# Shaping a Helical Minibinder Against an LptE Family Protein

The target is an LptE family protein from unclassified Bacteroidota: MKKTFYTYFIYVLLIFSQGCGMYSFTGASIPPGAKTFSVDYFKNSAPIFNPSLSHEITEMLQDKLLSQTPLNLTETRGDLQFKGEIVGYASAPVSIVSRENPTAAQNRLTIKVKVEFINELDESASFSQMFTRYHDYPASQNLSAAEPSIVPIIIELITDDIFNKAVVNW

The starting design is a 69-residue minibinder: SKKAYDEMFSYMQELIAEYPLSDEELAEWDKYNKEFFAMMANGASEEEFEEFKEAFEEFAEEVIEENNQ

Predicted structure:
């Protein structure tokens, strides 16, 4: 009655459902006893005309911690505290062009943030670290036109690195 | 040690911050980044960490040499 195609479709659906859990297969390891976190507003120390970047990266880090950990958000003085600073925001031509894409000249937007992470329960787990990521965009495109599509990608990568560095059990 | 992991991560970040990586080199850097966090999450022997460090340093030296030529 039903085709083998229907059975195959159900198996594919089940595999994808299980795959959602695989995104955290390394598992965020919450420091023992930690219950709360706070993320200070990311200060802008770069010459950026986009004030929404500070808000966007702050909110994305908060959302990632809320969605991927049992930690509760506090406004200040969480058990885990994140203090960020945007220190680099620059676009430059790519000096190395991929041979698979030789017809497309590219620019590279690079974002650098400095993060101070404080673990109030174990100061030895605290750090001060630079986080850098970038994304390329067509050289024919103004940076302002590219920003809505690439800035979210870059700050997702940066906040992933911050998250992984901070919430891994040593 | 945590200090060694912090220093290794800083070195990995400095490479991507200071040198233009090709698409192939960026993919390889991303592979090392994932391996680094896997070692942090699952634990690694001192030997496993030193092997990772040596492999990444060799990769980084090739990137640096290409940009100096």

The site spans a target strand running through Q129, F131, T132, R133 and Y134, a helical surface carrying D161, N164, K165 and V168, and a patch around S124 and A125. The binder's first helix lies mainly along the strand, while its second reaches from target Y134 to V168.

All structures and binding effects described here are predicted by computation, not measured in a laboratory. Each candidate is made from the best design so far, the incumbent, and compared with it. Mutations always refer to the binder.

## 1. F9->Y

F9->Y is predicted to strengthen binding. In the first helix, phenylalanine lies against target Q129, F131 and K165, and tyrosine keeps those partners. The added hydroxyl may suit these partly polar surroundings, although it makes no evident hydrogen bond. Elsewhere, binder P20 gains contact with target I96. This candidate becomes the incumbent.

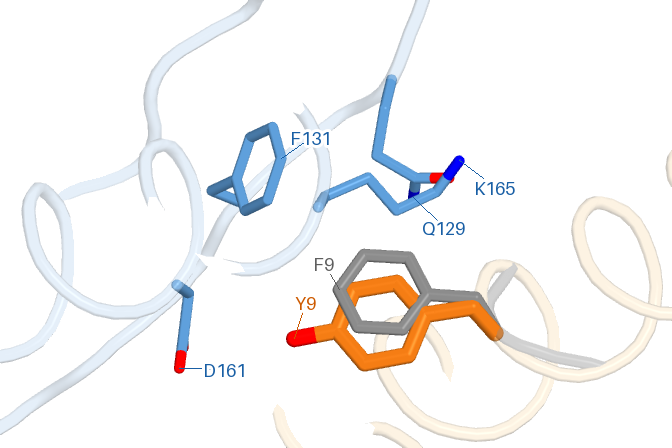
F9->Y beside target Q129, F131, D161 and K165, with the old side chain (overlaid on the new pose) in gray, the new one in orange and target residues in blue. Throughout, dashed lines are the polar contacts of just the one model drawn; a bond that most other predictions lack is treated as absent in the text.

## 2. E50->Q

With E50->Q, predicted binding is essentially unchanged. Position 50 sits in the third helix, where neither glutamate nor glutamine has a lasting contact with the target, so removing the charge probably matters little. Binder P20 loses its contact with target I96 at no apparent cost. The incumbent stays.

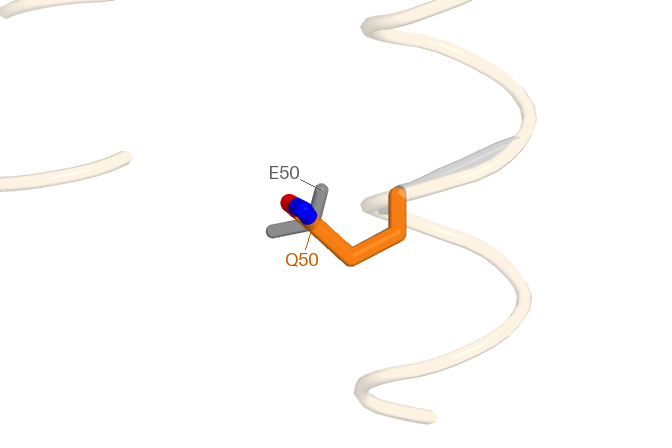
E50->Q, with no target residue near enough to be drawn.

## 3. I16->L

The mutation I16->L is predicted to diminish binding sharply. Isoleucine in the first helix rests against target Y134, whereas the leucine candidate has no reliable binding pose. The two side chains match in size and differ in where they branch, which suggests that shape matters here as well as hydrophobicity. I16 is retained.

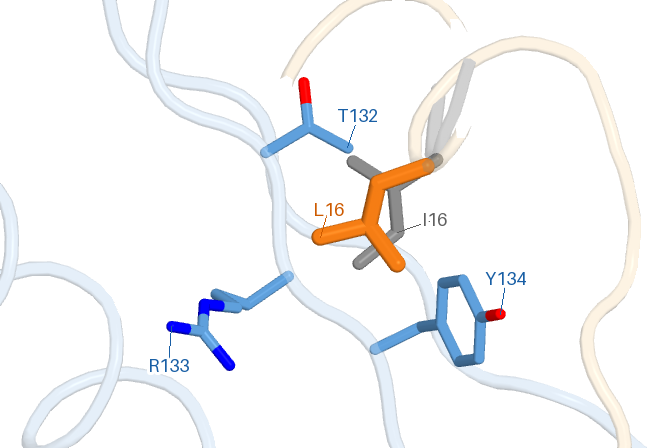
I16->L near target T132, R133 and Y134.

## 4. K2->Y and D30->E

When K2->Y and D30->E are made together, the modelled interface deteriorates severely. In the incumbent, K2 of the first helix hydrogen-bonds to the backbone of target S124 and S126 and lies against S124 and A125. D30 of the second helix forms a salt bridge with target R133.

The candidate cannot be placed on the target with confidence. Tyrosine lacks lysine's flexible reach and ammonium tip, while glutamate holds its charge one carbon farther out than aspartate. Either mutation or both could be responsible, and neither is kept.

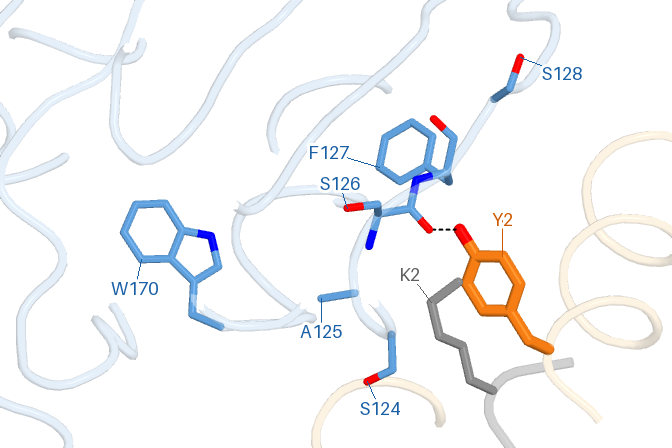
K2->Y beside target residues S124 to S128 and W170.

## 5. W29->Y

W29->Y is predicted to weaken binding greatly. Tryptophan in the second helix lies against target R133, but with tyrosine no dependable pose emerges. Arginine pairs well with broad aromatic faces, and a single ring may offer it too little surface. The incumbent keeps W29.

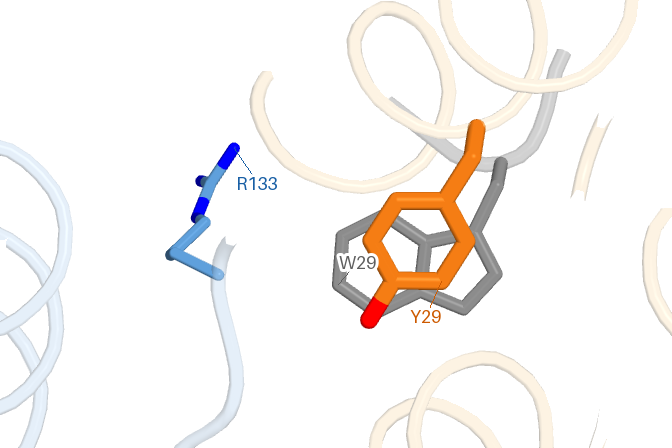
W29->Y next to target R133.

## 6. K31->Y

The modelled interface improves with K31->Y. Neither lysine nor tyrosine at this second-helix position touches the target consistently, and the only other change is that binder P20 leaves target I96. The contacts therefore do not explain the gain. The candidate becomes the incumbent, carrying Y9 and Y31.

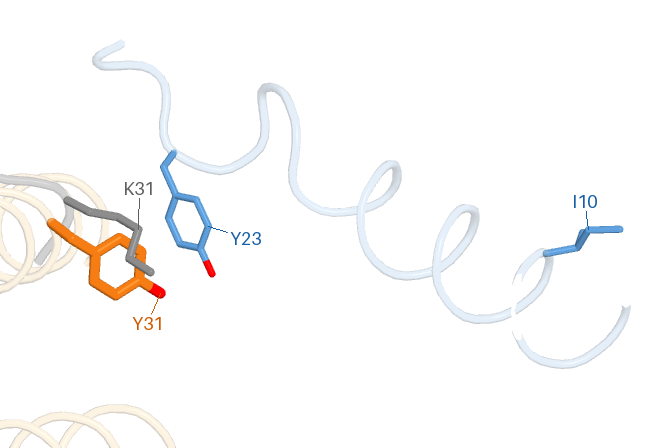
K31->Y with target I10 and Y23.

## 7. N33->E

N33->E is predicted to cause a steep fall in binding. Asparagine in the second helix hydrogen-bonds to target D161, while the glutamate candidate has no trustworthy pose. An amide can donate a hydrogen bond to aspartate, but a charged glutamate cannot and would tend to repel it. Both effects plausibly contribute, and N33 stays.

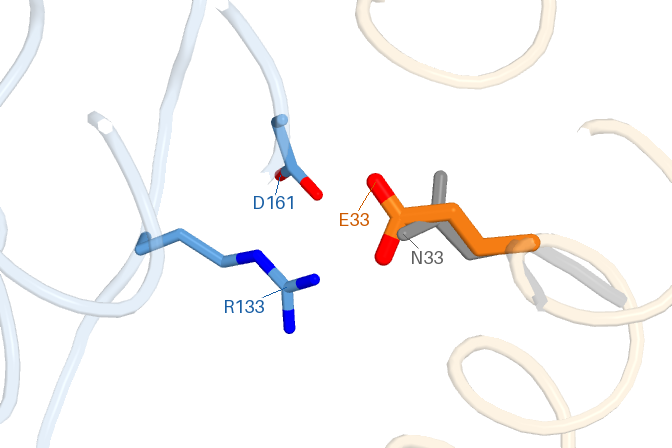
N33->E, overlaid on the incumbent's pose, near target R133 and D161.

## 8. Y9->D

Y9->D makes the modelled interface deteriorate markedly. Tyrosine's packing against target Q129, F131 and K165 gives way to a hydrogen bond with Q129 and a salt bridge with K165. The binder also shifts: its K2 and S10 lose hydrogen bonds to target S126 and Q129 respectively, and its F37 trades target D161 for V168.

The new polar contacts look attractive in isolation, but they apparently cannot replace a ring that fills the space between the target's strand and helix. Y9 remains.

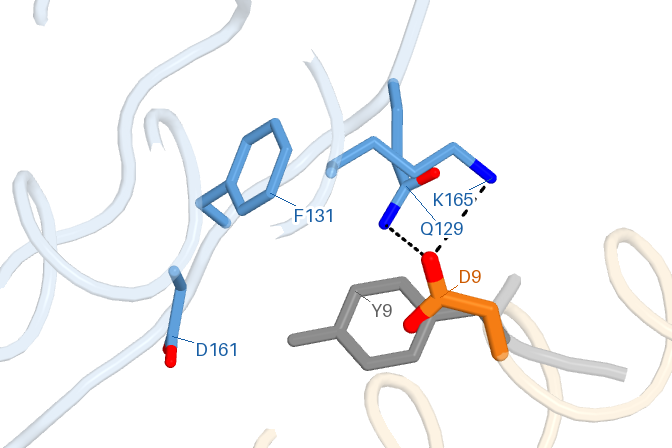
Y9->D among target Q129, F131, D161 and K165.

## 9. K2->W

A large loss of binding is predicted for K2->W. Lysine hydrogen-bonds to the backbone of target S124 and S126 and touches S124, A125 and W170, though it also sits near the like charge of target K165. Tryptophan removes that charge, yet leaves the binder without a convincing pose.

A slender hydrogen-bond donor seems to suit this patch better than a bulky ring. That reading fits candidate 4, without settling the part D30->E plays there. K2 is retained.

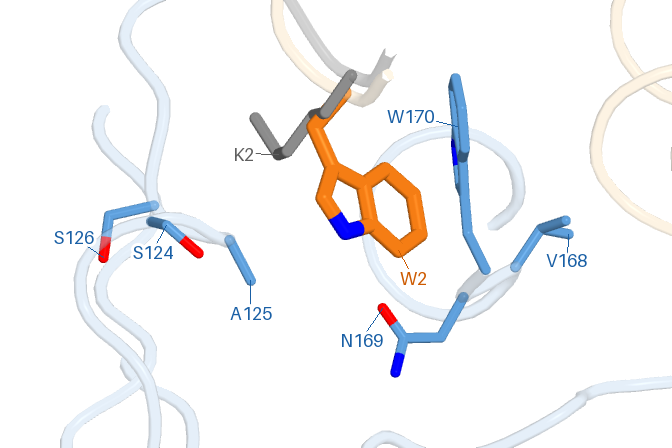
K2->W, overlaid on the incumbent's pose, near target S124, A125, S126, V168, N169 and W170.

## 10. F37->M

F37->M is predicted to diminish binding strongly. From the second helix, phenylalanine presses against D161, N164 and K165 on the target's helix. With methionine, the placement of the binder becomes uncertain. A flexible hydrophobic chain may be a poor substitute for a flat, rigid ring on this surface. The mutation is discarded.

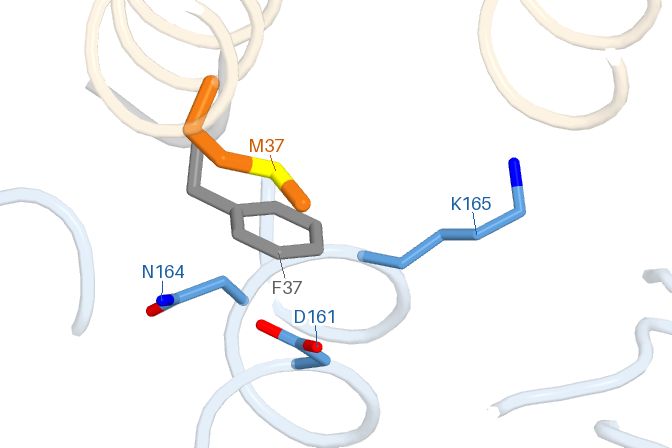
F37->M facing target D161, N164 and K165.

## 11. F37->Y

With F37->Y, the modelled interface deteriorates drastically. Tyrosine preserves the kind of ring that meets target D161, N164 and K165, but again no reliable pose is found. Its hydroxyl may be crowded, or buried without a partner. The same substitution helps at position 9, so even conservative mutations depend on their surroundings. F37 stays.

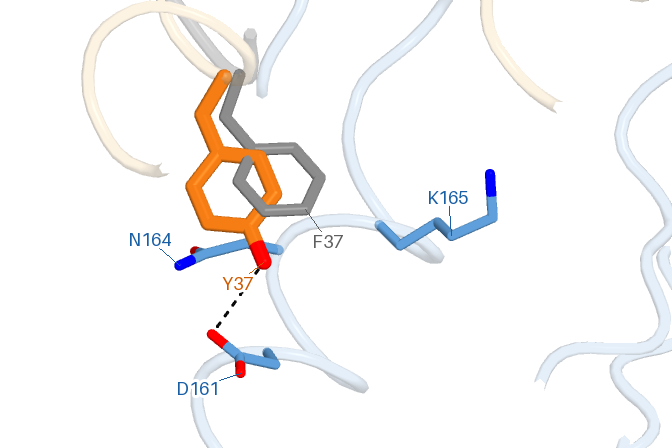
F37->Y facing target D161, N164 and K165.

## 12. W29->Y

W29->Y, now made on the incumbent that carries Y31, is again predicted to weaken binding severely. The tryptophan that meets target R133 is gone, and the candidate has no well-defined pose. Agreement across both backgrounds supports the inference that the larger ring system matters. W29 is kept.

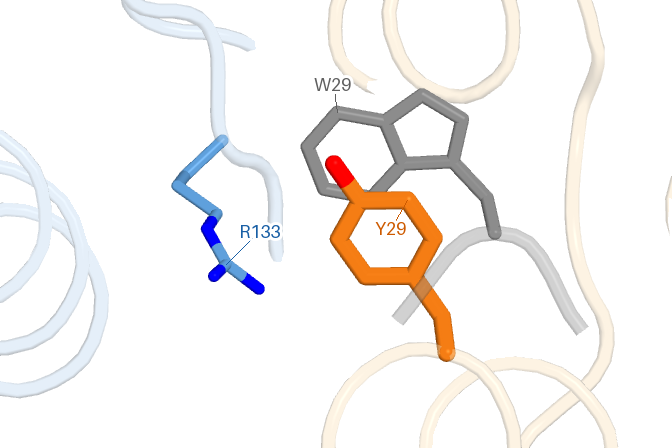
W29->Y beside target R133.

## 13. N33->M

Predicted binding weakens sharply with N33->M. Methionine cannot reproduce asparagine's hydrogen bond to target D161, and no credible pose results. Since methionine is uncharged, repulsion alone cannot account for both results at this position. Glutamate and methionine are each longer than asparagine and lack its donor group, pointing to a need for a compact hydrogen-bond donor. The incumbent is unchanged.

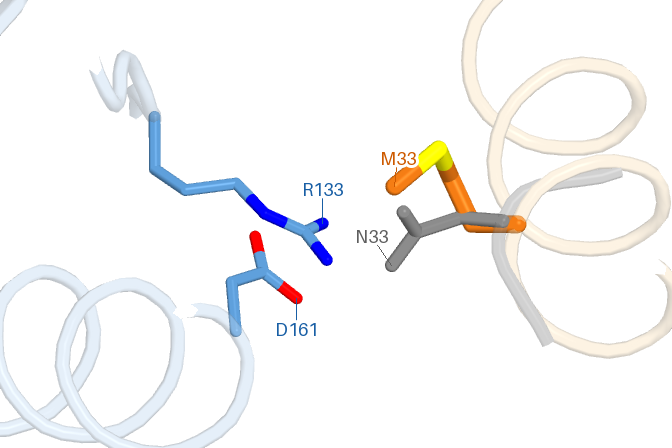
N33->M, overlaid on the incumbent's pose, near target R133 and D161.

## 14. Y5->H and M40->I

Together, Y5->H and M40->I are predicted to boost binding. Y5 in the first helix touches target W170, whereas histidine has no persistent target contact. M40 in the second helix touches target V168 and W170, and isoleucine keeps only V168. Nearby, binder F37 moves from target D161 toward V168.

Contact with W170 thus appears dispensable for these positions. A compact hydrophobic cluster around target V168 may be favorable, but neither mutation is tested alone, so the gain belongs to the pair. Both join Y9 and Y31 in the new incumbent.

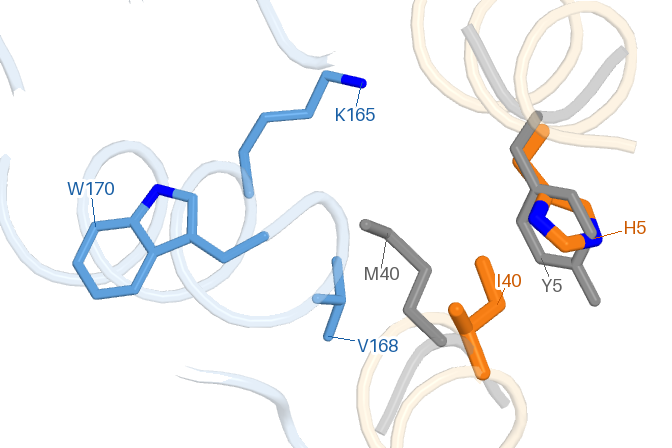
Y5->H and M40->I near target K165, V168 and W170.

## 15. Y9->F

The reversal Y9->F is predicted to diminish binding greatly. Phenylalanine still meets target Q129, F131 and K165, but the binder shifts. Its K2 loses the hydrogen bond to the backbone of target S126, and its Q13 loses contact with target F131.

Taken with candidates 1 and 8, this suggests that position 9 benefits from both the ring and the hydroxyl, perhaps because they help seat the first helix. The contacts do not reveal the hydroxyl's exact role. Y9 stays.

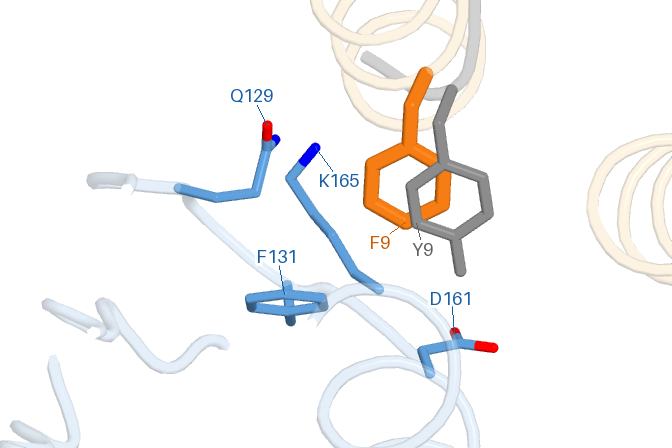
Y9->F among target Q129, F131, D161 and K165.

## 16. L26->E

The modelled interface deteriorates badly with L26->E. Leucine, early in the second helix, rests on target Y134, as does binder I16. The glutamate candidate yields no dependable pose. Placing a charge in this hydrophobic contact probably costs both packing and favorable contact with water. L26 is retained.

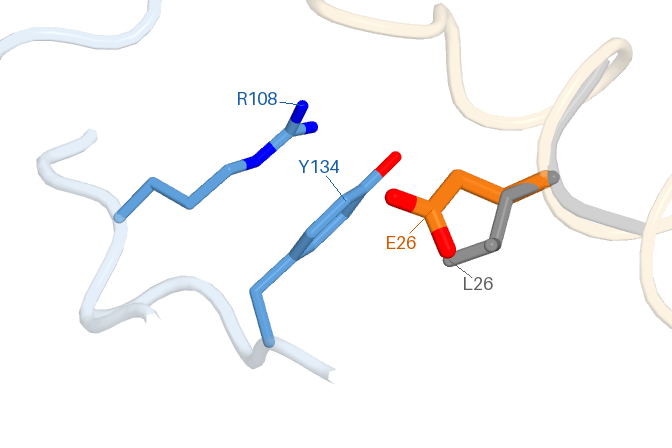
L26->E, overlaid on the incumbent's pose, near target R108 and Y134.

## 17. A17->W

A17->W is predicted to weaken binding substantially. Alanine in the first helix sits against target T132. Tryptophan keeps that contact and reaches target T110 and K112, while binder I16 also comes to touch T132. The extra contacts do not explain the loss, though a bulky ring may fit awkwardly where a methyl group allows close approach. The incumbent keeps A17.

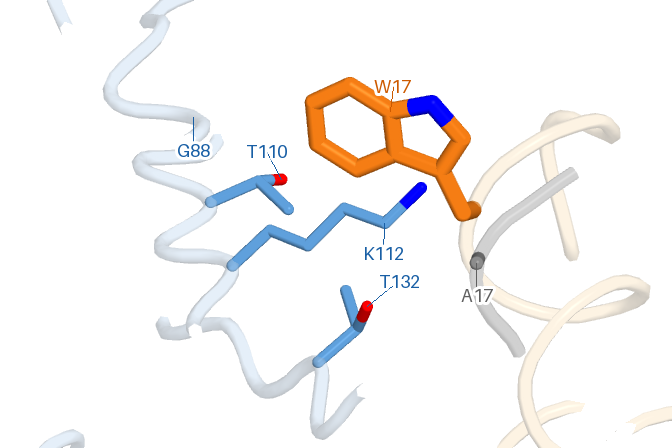
A17->W near target G88, T110, K112 and T132.

## What the target wants from a binder

The best design overall is candidate 14, which carries Y5->H, F9->Y, K31->Y and M40->I. It is predicted to bind far better than the starting design, and its interface is modelled with confidence.

Its sequence is: SKKAHDEMYSYMQELIAEYPLSDEELAEWDYYNKEFFAMIANGASEEEFEEFKEAFEEFAEEVIEENNQ

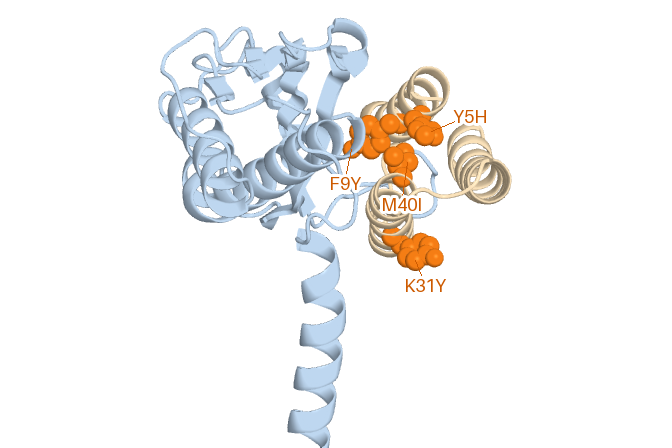
The final complex, with the target in pale blue, the binder in pale orange and side chains that differ from the start as orange spheres.

Along the binder's first helix, the predictions favor a slender donor, K2, for the target backbone near S126, and a tyrosine at position 9 against target Q129, F131 and K165. They also favor branched I16 on target Y134 and small A17 on target T132.

Along the second helix, they favor hydrophobic L26 on target Y134, broad W29 against target R133, the short amide of N33 for target D161, and an unsubstituted ring, F37, on the target helix. I40 beside target V168 is supported only together with H5, and Y31 helps for reasons the contacts leave open.

Polar contacts complete the modelled interface. Binder D6 and D30 form salt bridges with target K165 and R133, S10 hydrogen-bonds to target Q129, Q13 to the backbone of target T132, and the backbone of L21 to target R108 and Y134. None of these binder residues is varied alone, so their individual importance is unknown.

The predictions argue against acidic residues at binder positions 9, 26 and 33, and against bulky rings at 2 and 17. They also caution against seemingly mild swaps at 9, 16, 29 and 37, where a close fit appears to count for more than chemical similarity.